# Side-chain requirements at a nanobody interface with SUFU

A protein surface that mixes helix, strand and loop poses a chemical problem: a binder must cover its nonpolar patches while compensating every polar group it takes out of water. The surface considered here belongs to Suppressor of fused protein (SUFU) from Bradyrhizobium, and the binder is a nanobody of 123 residues. All structures and binding outcomes described below are computed rather than measured.

Target sequence: MGESFGKSFTVVEATGDDGETQVWLAVAKPSQALTLVLSAVPEGWTAEVLSVGLTPKQQRMFEELNLEPGDVHRLDKA

Starting nanobody: QWQLVESGGGLVQAGGSLRLSCTASGFTFPIPMMGWYRQTAGNEREWVAFITSRGRTKYADSVKGRFTISRDNAKNTVYLQMNSLKPEDTAVYYCAALSRASPSDPSTYRTYWGQGTPVTVSS

Modelled complex:
């Protein structure tokens, strides 16, 4: 199951028609991360892989969430 | 427990048609996204199509114009109508649902998979 998505974290920015953005973490290779995030966001949104690294705090938080390959998690939501 | 049950796969000659079905149970309905992926031996699973609970669809370029995804929310079922089939469409087709991983975690969505239904297109 998880082998289809890989074990890497990919950060994706989704942008809506009105310029609203959401930042997502996908537990997937970049080639699959875009499709996963696009399936979770509203119609008409676009998505782009970000080449930014995770901060040490973000890395610790994500390890504690026990995310699995194929998961997407919204980063910019409190 | 959640369950995704696929059906409709089989052997068909090139140029033929098949209709795949996937029925969901044990999920919180409506499921935000359902879709289809496919996989050949030794390769990673390839996205084919998705449909959202509001009916928005997207397709991989390799299937546009030949495949149609649809959804019956009353039956919790997604369909993939596959027309003009080619030998390159031969794969195991997997139903996928993107849904909340936990009721207590609104920020995480997880991909859930069916068992797969094999499709063979002979030339």
């Amino acid at each position: 199951m998880g082998e289809s998505f890989g074990k890497s974290f990919t950060v994706v920015e989704a942008t809506g028609d009105d310029g609203e953005t959401q930042v997502w973490l996908a537990v997937a290779k970049p080639s699959q991360a875009l499709t996963l995030v696009l399936s979770a966001v509203p119609e008409g949104w676009t998505a782009e892989v970000l080449s930014v690294g995770l901060t040490p705090k973000q890395q610790r938080m994500f390890e504690e969430l026990n995310l699995e390959p194929g998961d997407v998690h919204r980063l910019d939501k409190a | 427990q959640w369950q995704l049950v696929e059906s409709g796969g089989g052997l068909v000659q090139a140029g033929g048609s098949l209709r795949l079905s996937c029925t969901a149970s044990g999920f919180t309905f409506p499921i935000p996204m359902m879709g289809w992926y496919r996989q050949t031996a030794g390769n990673e699973r390839e996205w084919v199509a998705f449909i959202t609970s509001r009916g928005r669809t997207k397709y991989a370029d390799s299937v546009k114009g030949r495949f149609t995804i649809s959804r019956d929310n009353a039956k919790n079922t997604v369909y993939l109508q596959m027309n003009s089939l080619k030998p390159e469409d031969t794969a195991v087709y997997y139903c996928a649902a993107l849904s909340r991983a936990s009721p207590s975690d609104p920020s995480t969505y997880r991909t859930y998979w069916g068992q797969g239904t094999p499709v063979t297109v002979s030339s």

Numbering is sequential along each chain and follows no antibody scheme. Each variant is made from, and compared with, the running best, which is initially the starting nanobody.

## The CDR2 and CDR3 surfaces

What the F50Y swap in CDR2 does to predicted binding is essentially nothing. It adds a hydroxyl to an aromatic ring, but neither design can be placed reliably on SUFU, so no partner can be assigned to that group. F50 stays.

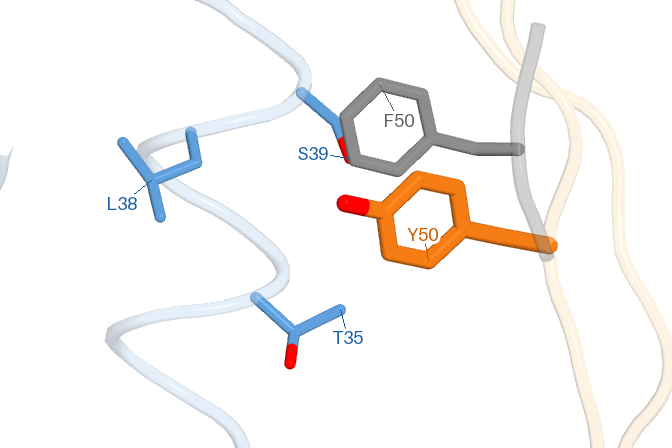
F50Y is shown with SUFU T35, L38 and S39, with the old side chain in gray, the new one in orange and target residues in blue. Here and below, any dashes link polar atoms that lie close in one sampled model; the discussion ignores those that don't recur across predictions.

Y109D, when placed in CDR3 of the running best, shifts predicted binding unfavorably. A broad aromatic side chain gives way to a short, charged one. Lost nonpolar surface is a possible cause, though the docking of both designs is uncertain.

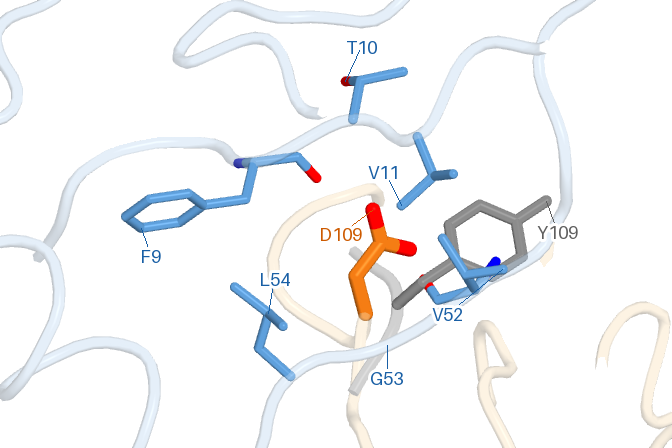
Y109D is shown with SUFU F9, T10, V11, V52, G53 and L54, with the old binder laid onto the new pose.

Introducing Y109P is also predicted to lower binding. Proline removes the aromatic ring, restricts the backbone and has no amide hydrogen to donate. Without dependable contacts, these effects cannot be separated.

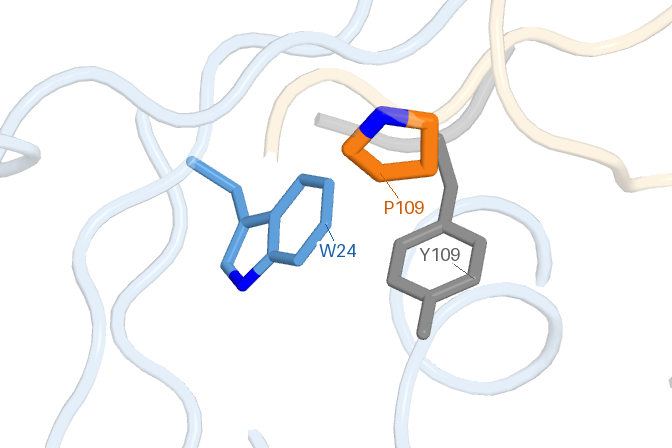
Y109P is shown with SUFU W24, with the old binder laid onto the new pose.

Modelled binding deteriorates after L98T, another CDR3 swap. Threonine is smaller and more polar than leucine, and it branches closer to the backbone. Neither complex is defined well enough to show which difference matters.

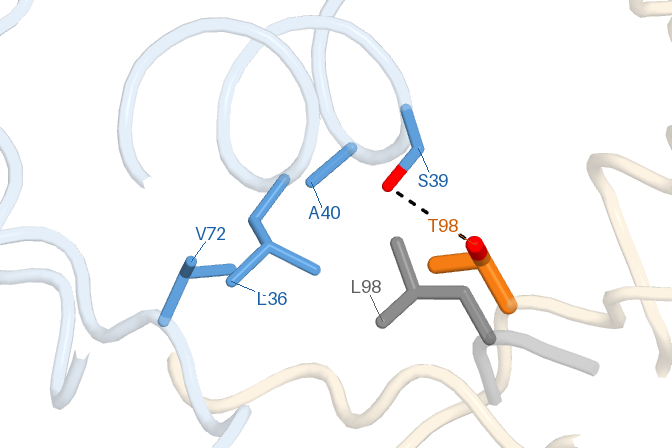
L98T is shown with SUFU L36, S39, A40 and V72.

For T108V, the direction of predicted binding is downward. Valine keeps the shape of this CDR3 threonine but exchanges its hydroxyl for a methyl. The hydroxyl may therefore be useful, although no trustworthy geometry identifies its partner at this stage.

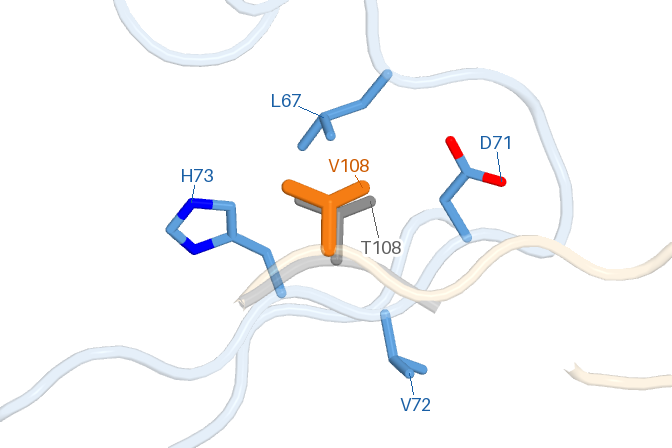
T108V is shown with SUFU L67, D71, V72 and H73.

One would expect the T52D variant to bind SUFU more tightly than the running best. The nanobody now settles into a credible orientation, in which D52 of CDR2 grazes the target's helical S39. So light a contact does not by itself explain the gain. T52D is carried forward.

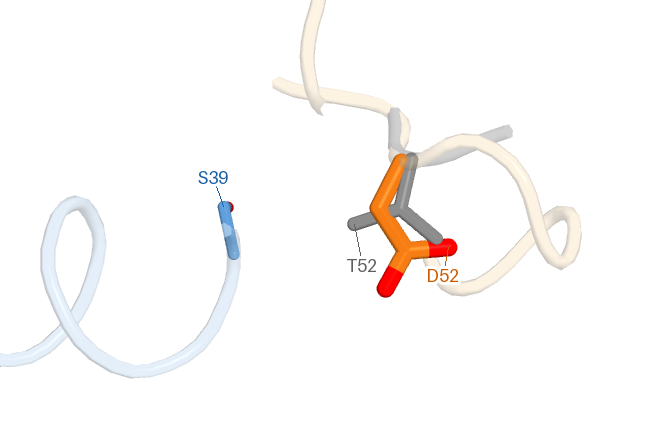
T52D is shown with SUFU S39, with the old binder laid onto the new pose.

## The acidic residues of the site

The predicted effect of R110N, relative to the new running best, is to reduce binding sharply. In CDR3, R110 lies against the target's strand residue D71 and forms a salt bridge with it, whereas the variant has no dependable placement. Asparagine is neutral and much shorter, and presumably cannot replace that pairing.

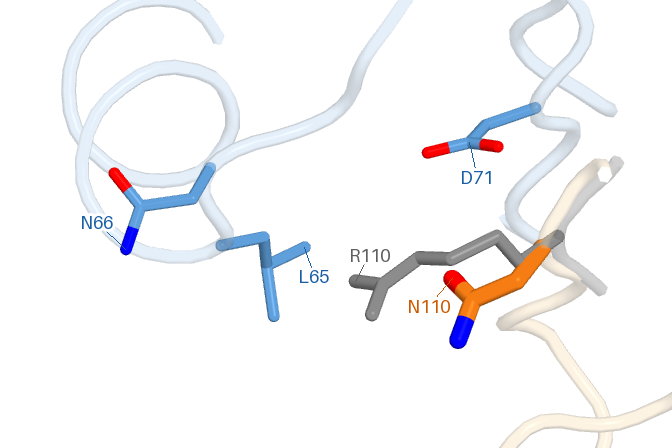
R110N is shown with SUFU L65, N66 and D71, with the variant laid onto the earlier design's pose.

R54M, when placed in CDR2, leaves predicted binding about where it was. R54 rests against the target's loop residue E43 and forms a salt bridge with it. Methionine keeps the packing without the charge, which suggests that this ion pair contributes little net benefit. The running best is unchanged.

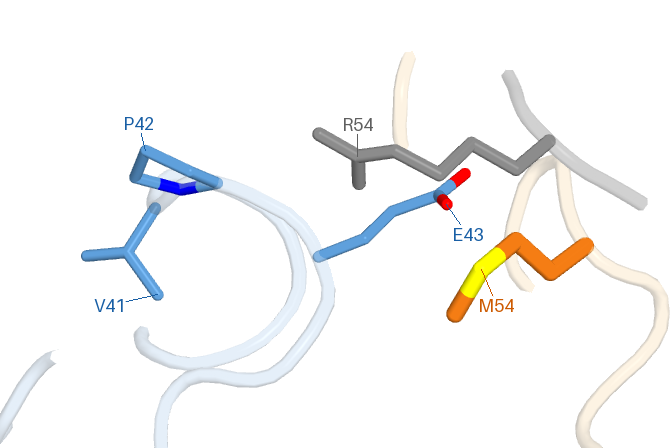
R54M is shown with SUFU V41, P42 and E43.

## The helix and the neighboring strand

Introducing P32G into CDR1 is predicted to lower binding greatly. P32 only brushes the target's S39, yet with glycine the complex is no longer well defined. The contact seems too slight to account for the loss; more plausibly, the rigid proline holds the loop in a shape that flexible glycine does not maintain.

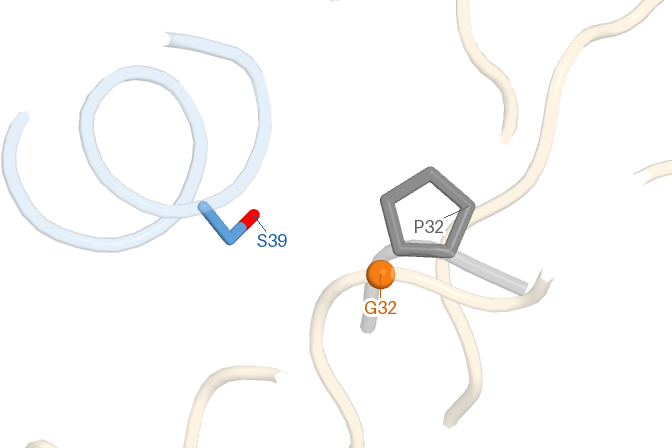
P32G is shown with SUFU S39.

Computed binding deteriorates after Y109H. In the running best, Y109 nestles against the target's W24, A40 and V72, and its backbone hydrogen-bonds to that of V72. The histidine variant cannot be positioned with confidence. Its smaller, more polar ring is probably a poorer match for this hydrophobic patch.

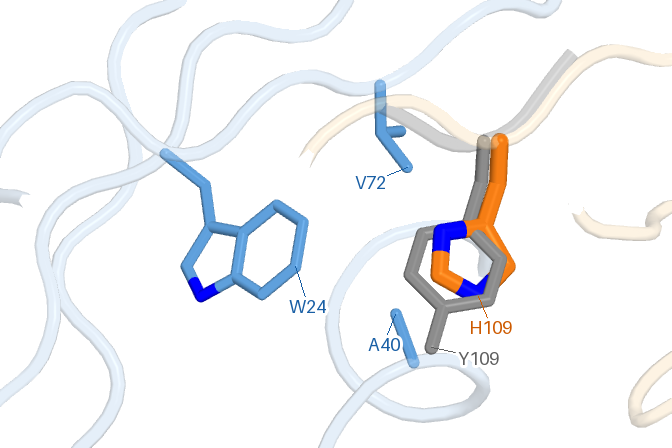
Y109H is shown with SUFU W24, A40 and V72.

With S107G, predicted binding moves downward. S107 of CDR3 shares a main-chain hydrogen bond with the target's strand residue R74, and the docking becomes uncertain after the swap. Glycine could in principle make the same bond, so the cost may lie in a looser backbone.

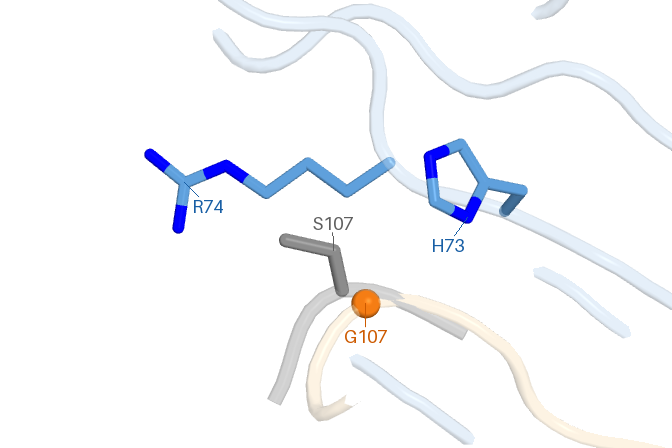
S107G is shown with SUFU H73 and R74.

The L98I variant would be expected to bind more weakly than the running best. L98 leans on the target's L36, whereas I98 meets S39 and the nanobody shifts. Binder W47, T108 and R110 gain contacts with target T35, D71 and E68, respectively, while binder Y109 loses its packing against V72. Branching near the backbone may disturb the fit in a way that the new contacts do not repay.

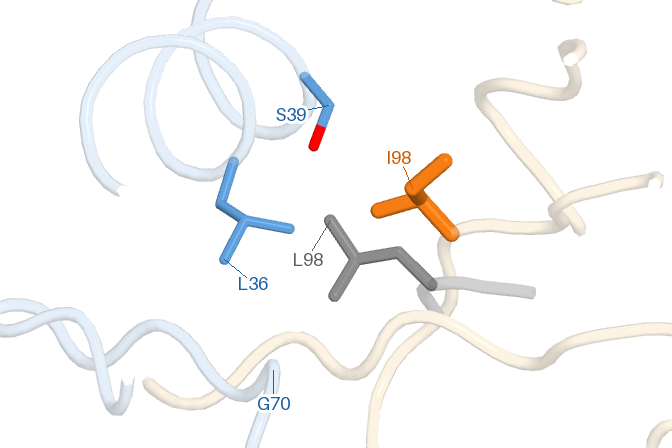
L98I is shown with SUFU L36, S39 and G70.

What K58N does to predicted binding is improve it. K58 in CDR2 has no consistent partner on SUFU, but the shorter asparagine hydrogen-bonds to T35 on the target's helix. Binder R110 also gains a hydrogen bond to the backbone of target N66, and either interaction may contribute. K58N joins T52D in the running best.

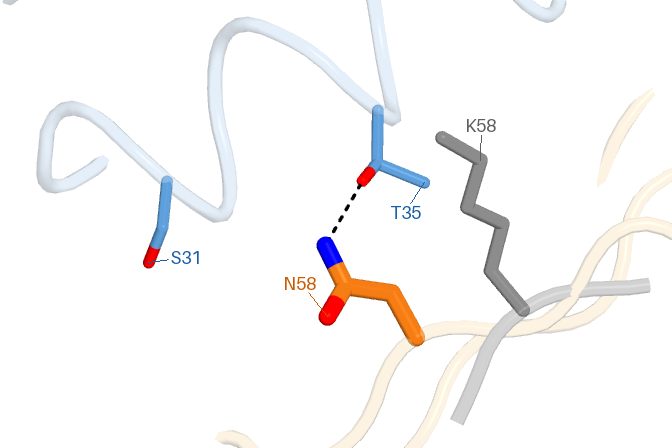
K58N is shown with SUFU S31 and T35.

S107L, placed in this running best, leaves modelled binding essentially unchanged. Leucine gives up the additional hydrogen bond that serine now makes to the target's R74, but keeps the main-chain bond and extends the packing from R74 to H73. Taken with the glycine result, this suggests that backbone geometry matters more here than a particular side chain. S107 is retained.

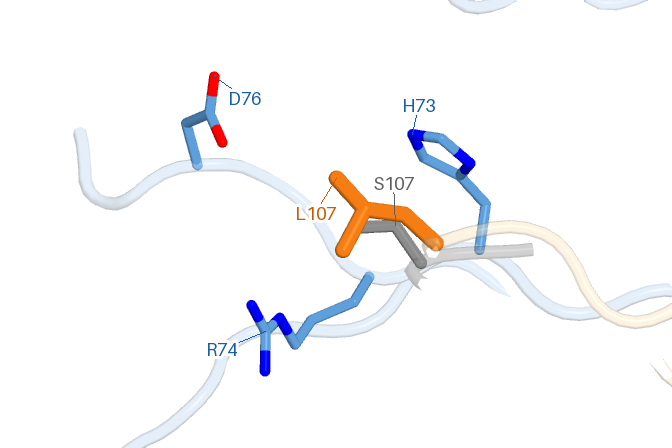
S107L is shown with SUFU H73, R74 and D76.

## The hydrophobic patch and the E43 loop

Introducing Y109W is predicted to lower binding. Tryptophan meets the same target residues as tyrosine, W24, A40 and V72, and preserves the backbone bond to V72. The contacts thus leave the loss unexplained, though the bulkier ring may fit less comfortably.

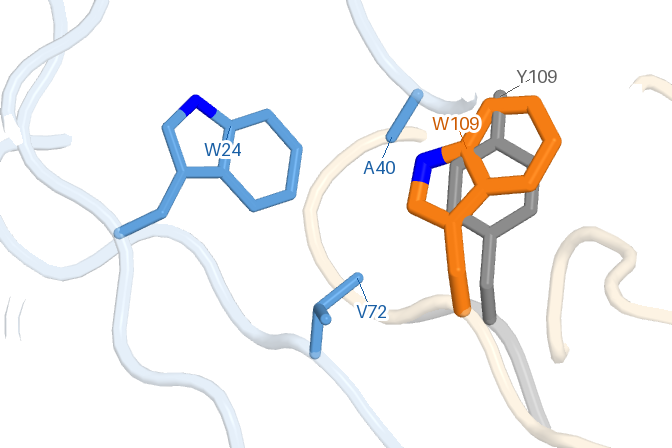
Y109W is shown with SUFU W24, A40 and V72.

After L98I, now made in the design carrying K58N, predicted binding deteriorates severely. Here L98 only skims the target's L36, S39 and G70, yet the isoleucine variant has no reliable orientation. Threonine and isoleucine both branch at the beta carbon, so their shared losses suggest that this shape is poorly accommodated at the base of CDR3.

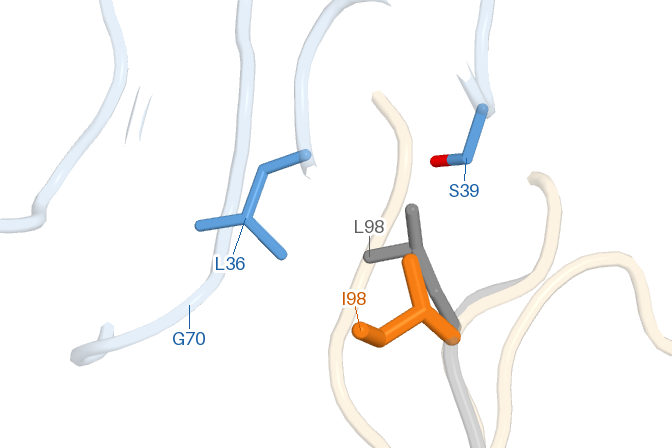
L98I is shown with SUFU L36, S39 and G70.

For R54N, predicted binding moves in neither direction. The salt bridge and packing with the target's E43 dwindle to a glancing contact, while binder M33 gains contact with target L36. The positive charge again appears dispensable, although the new contact may offer some compensation. The swap is not adopted.

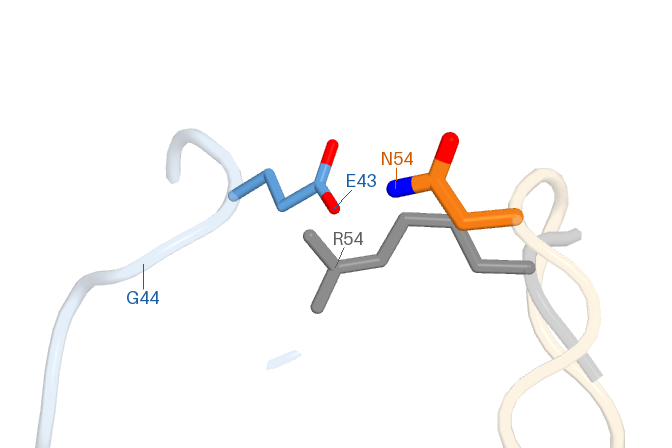
R54N is shown with SUFU E43 and G44.

One would expect the Y109M variant to bind more weakly than the running best. Methionine retains contact with the target's A40 and V72, including the backbone bond, but no longer reaches W24. A flexible chain seems to cover this patch less well than the flat tyrosine ring, though the tryptophan result indicates that reaching W24 is not sufficient.

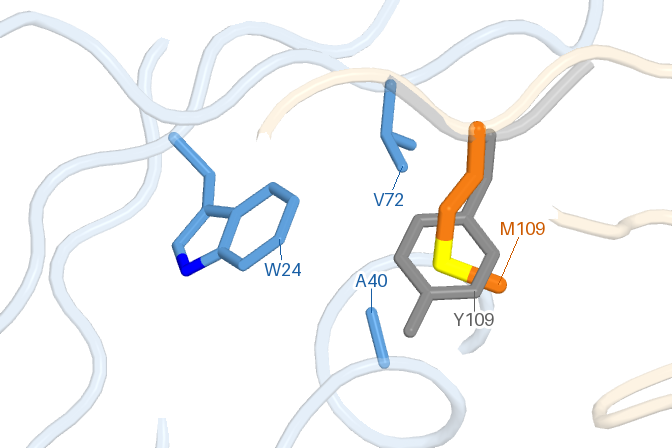
Y109M is shown with SUFU W24, A40 and V72.

The effect of R54Y on predicted binding is a large improvement. Tyrosine gives up the salt bridge to the target's E43, still lies against that residue, and adds a hydrogen bond to its backbone. Neither methionine nor asparagine makes this bond, so the gain plausibly comes from combining a rigid packing surface with a polar group that reaches the main chain. R54Y is carried forward.

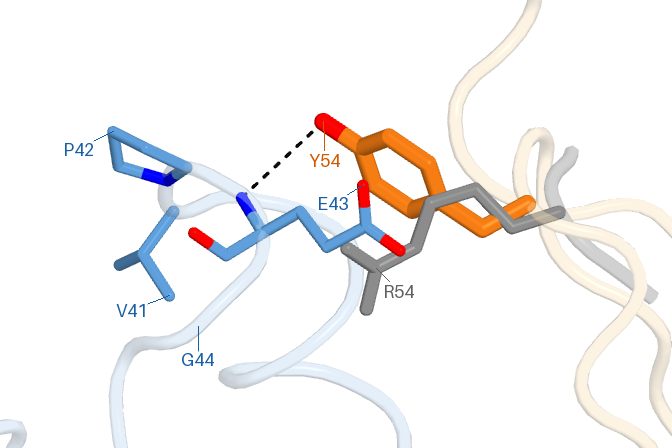
R54Y is shown with SUFU V41, P42, E43 and G44.

## The interface as a whole

The best design of the series carries T52D, R54Y and K58N. Its predicted binding is far better than that of the starting nanobody, and its interface is modelled with moderate confidence.

Final nanobody: QWQLVESGGGLVQAGGSLRLSCTASGFTFPIPMMGWYRQTAGNEREWVAFIDSYGRTNYADSVKGRFTISRDNAKNTVYLQMNSLKPEDTAVYYCAALSRASPSDPSTYRTYWGQGTPVTVSS

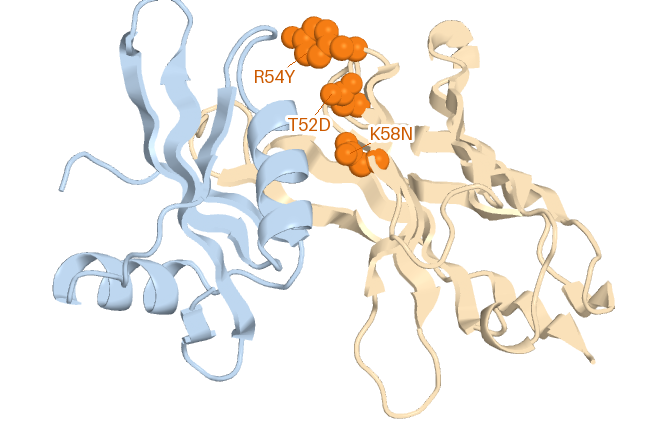
The final complex is shown with SUFU in pale blue, the nanobody in pale orange and the side chains introduced by T52D, R54Y and K58N as orange spheres.

In this model, CDR3 residues 107 to 111 run along the SUFU strand from G70 to R74. The predictions favor tyrosine at 109 for the patch formed by target W24, A40 and V72, and arginine at 110 to pair with D71 and reach the backbone of L65 and N66. They prefer threonine to valine at 108, consistent with its hydrogen bond to target H73, and accept either serine or leucine at 107.

The target's helix is covered by binder P32, M33, F50, D52 and R56, together with framework residues Y37 and W47, which meet target Q32. In CDR2, the predictions accept phenylalanine or tyrosine at 50 and strongly favor tyrosine at 54, against the target's E43 loop. They also favor aspartate at 52 and asparagine at 58, although the latter's bond to target T35 is not among the final model's contacts.

The swaps to avoid, by these predictions, are glycine at 32 or 107, beta-branched residues in place of L98, a short neutral side chain at 110, and every tested replacement of Y109. Overall, the modelled site favors a binder whose loops hold their shape, whose side chains match its nonpolar surface in size and form, and whose polar groups reach its exposed backbone.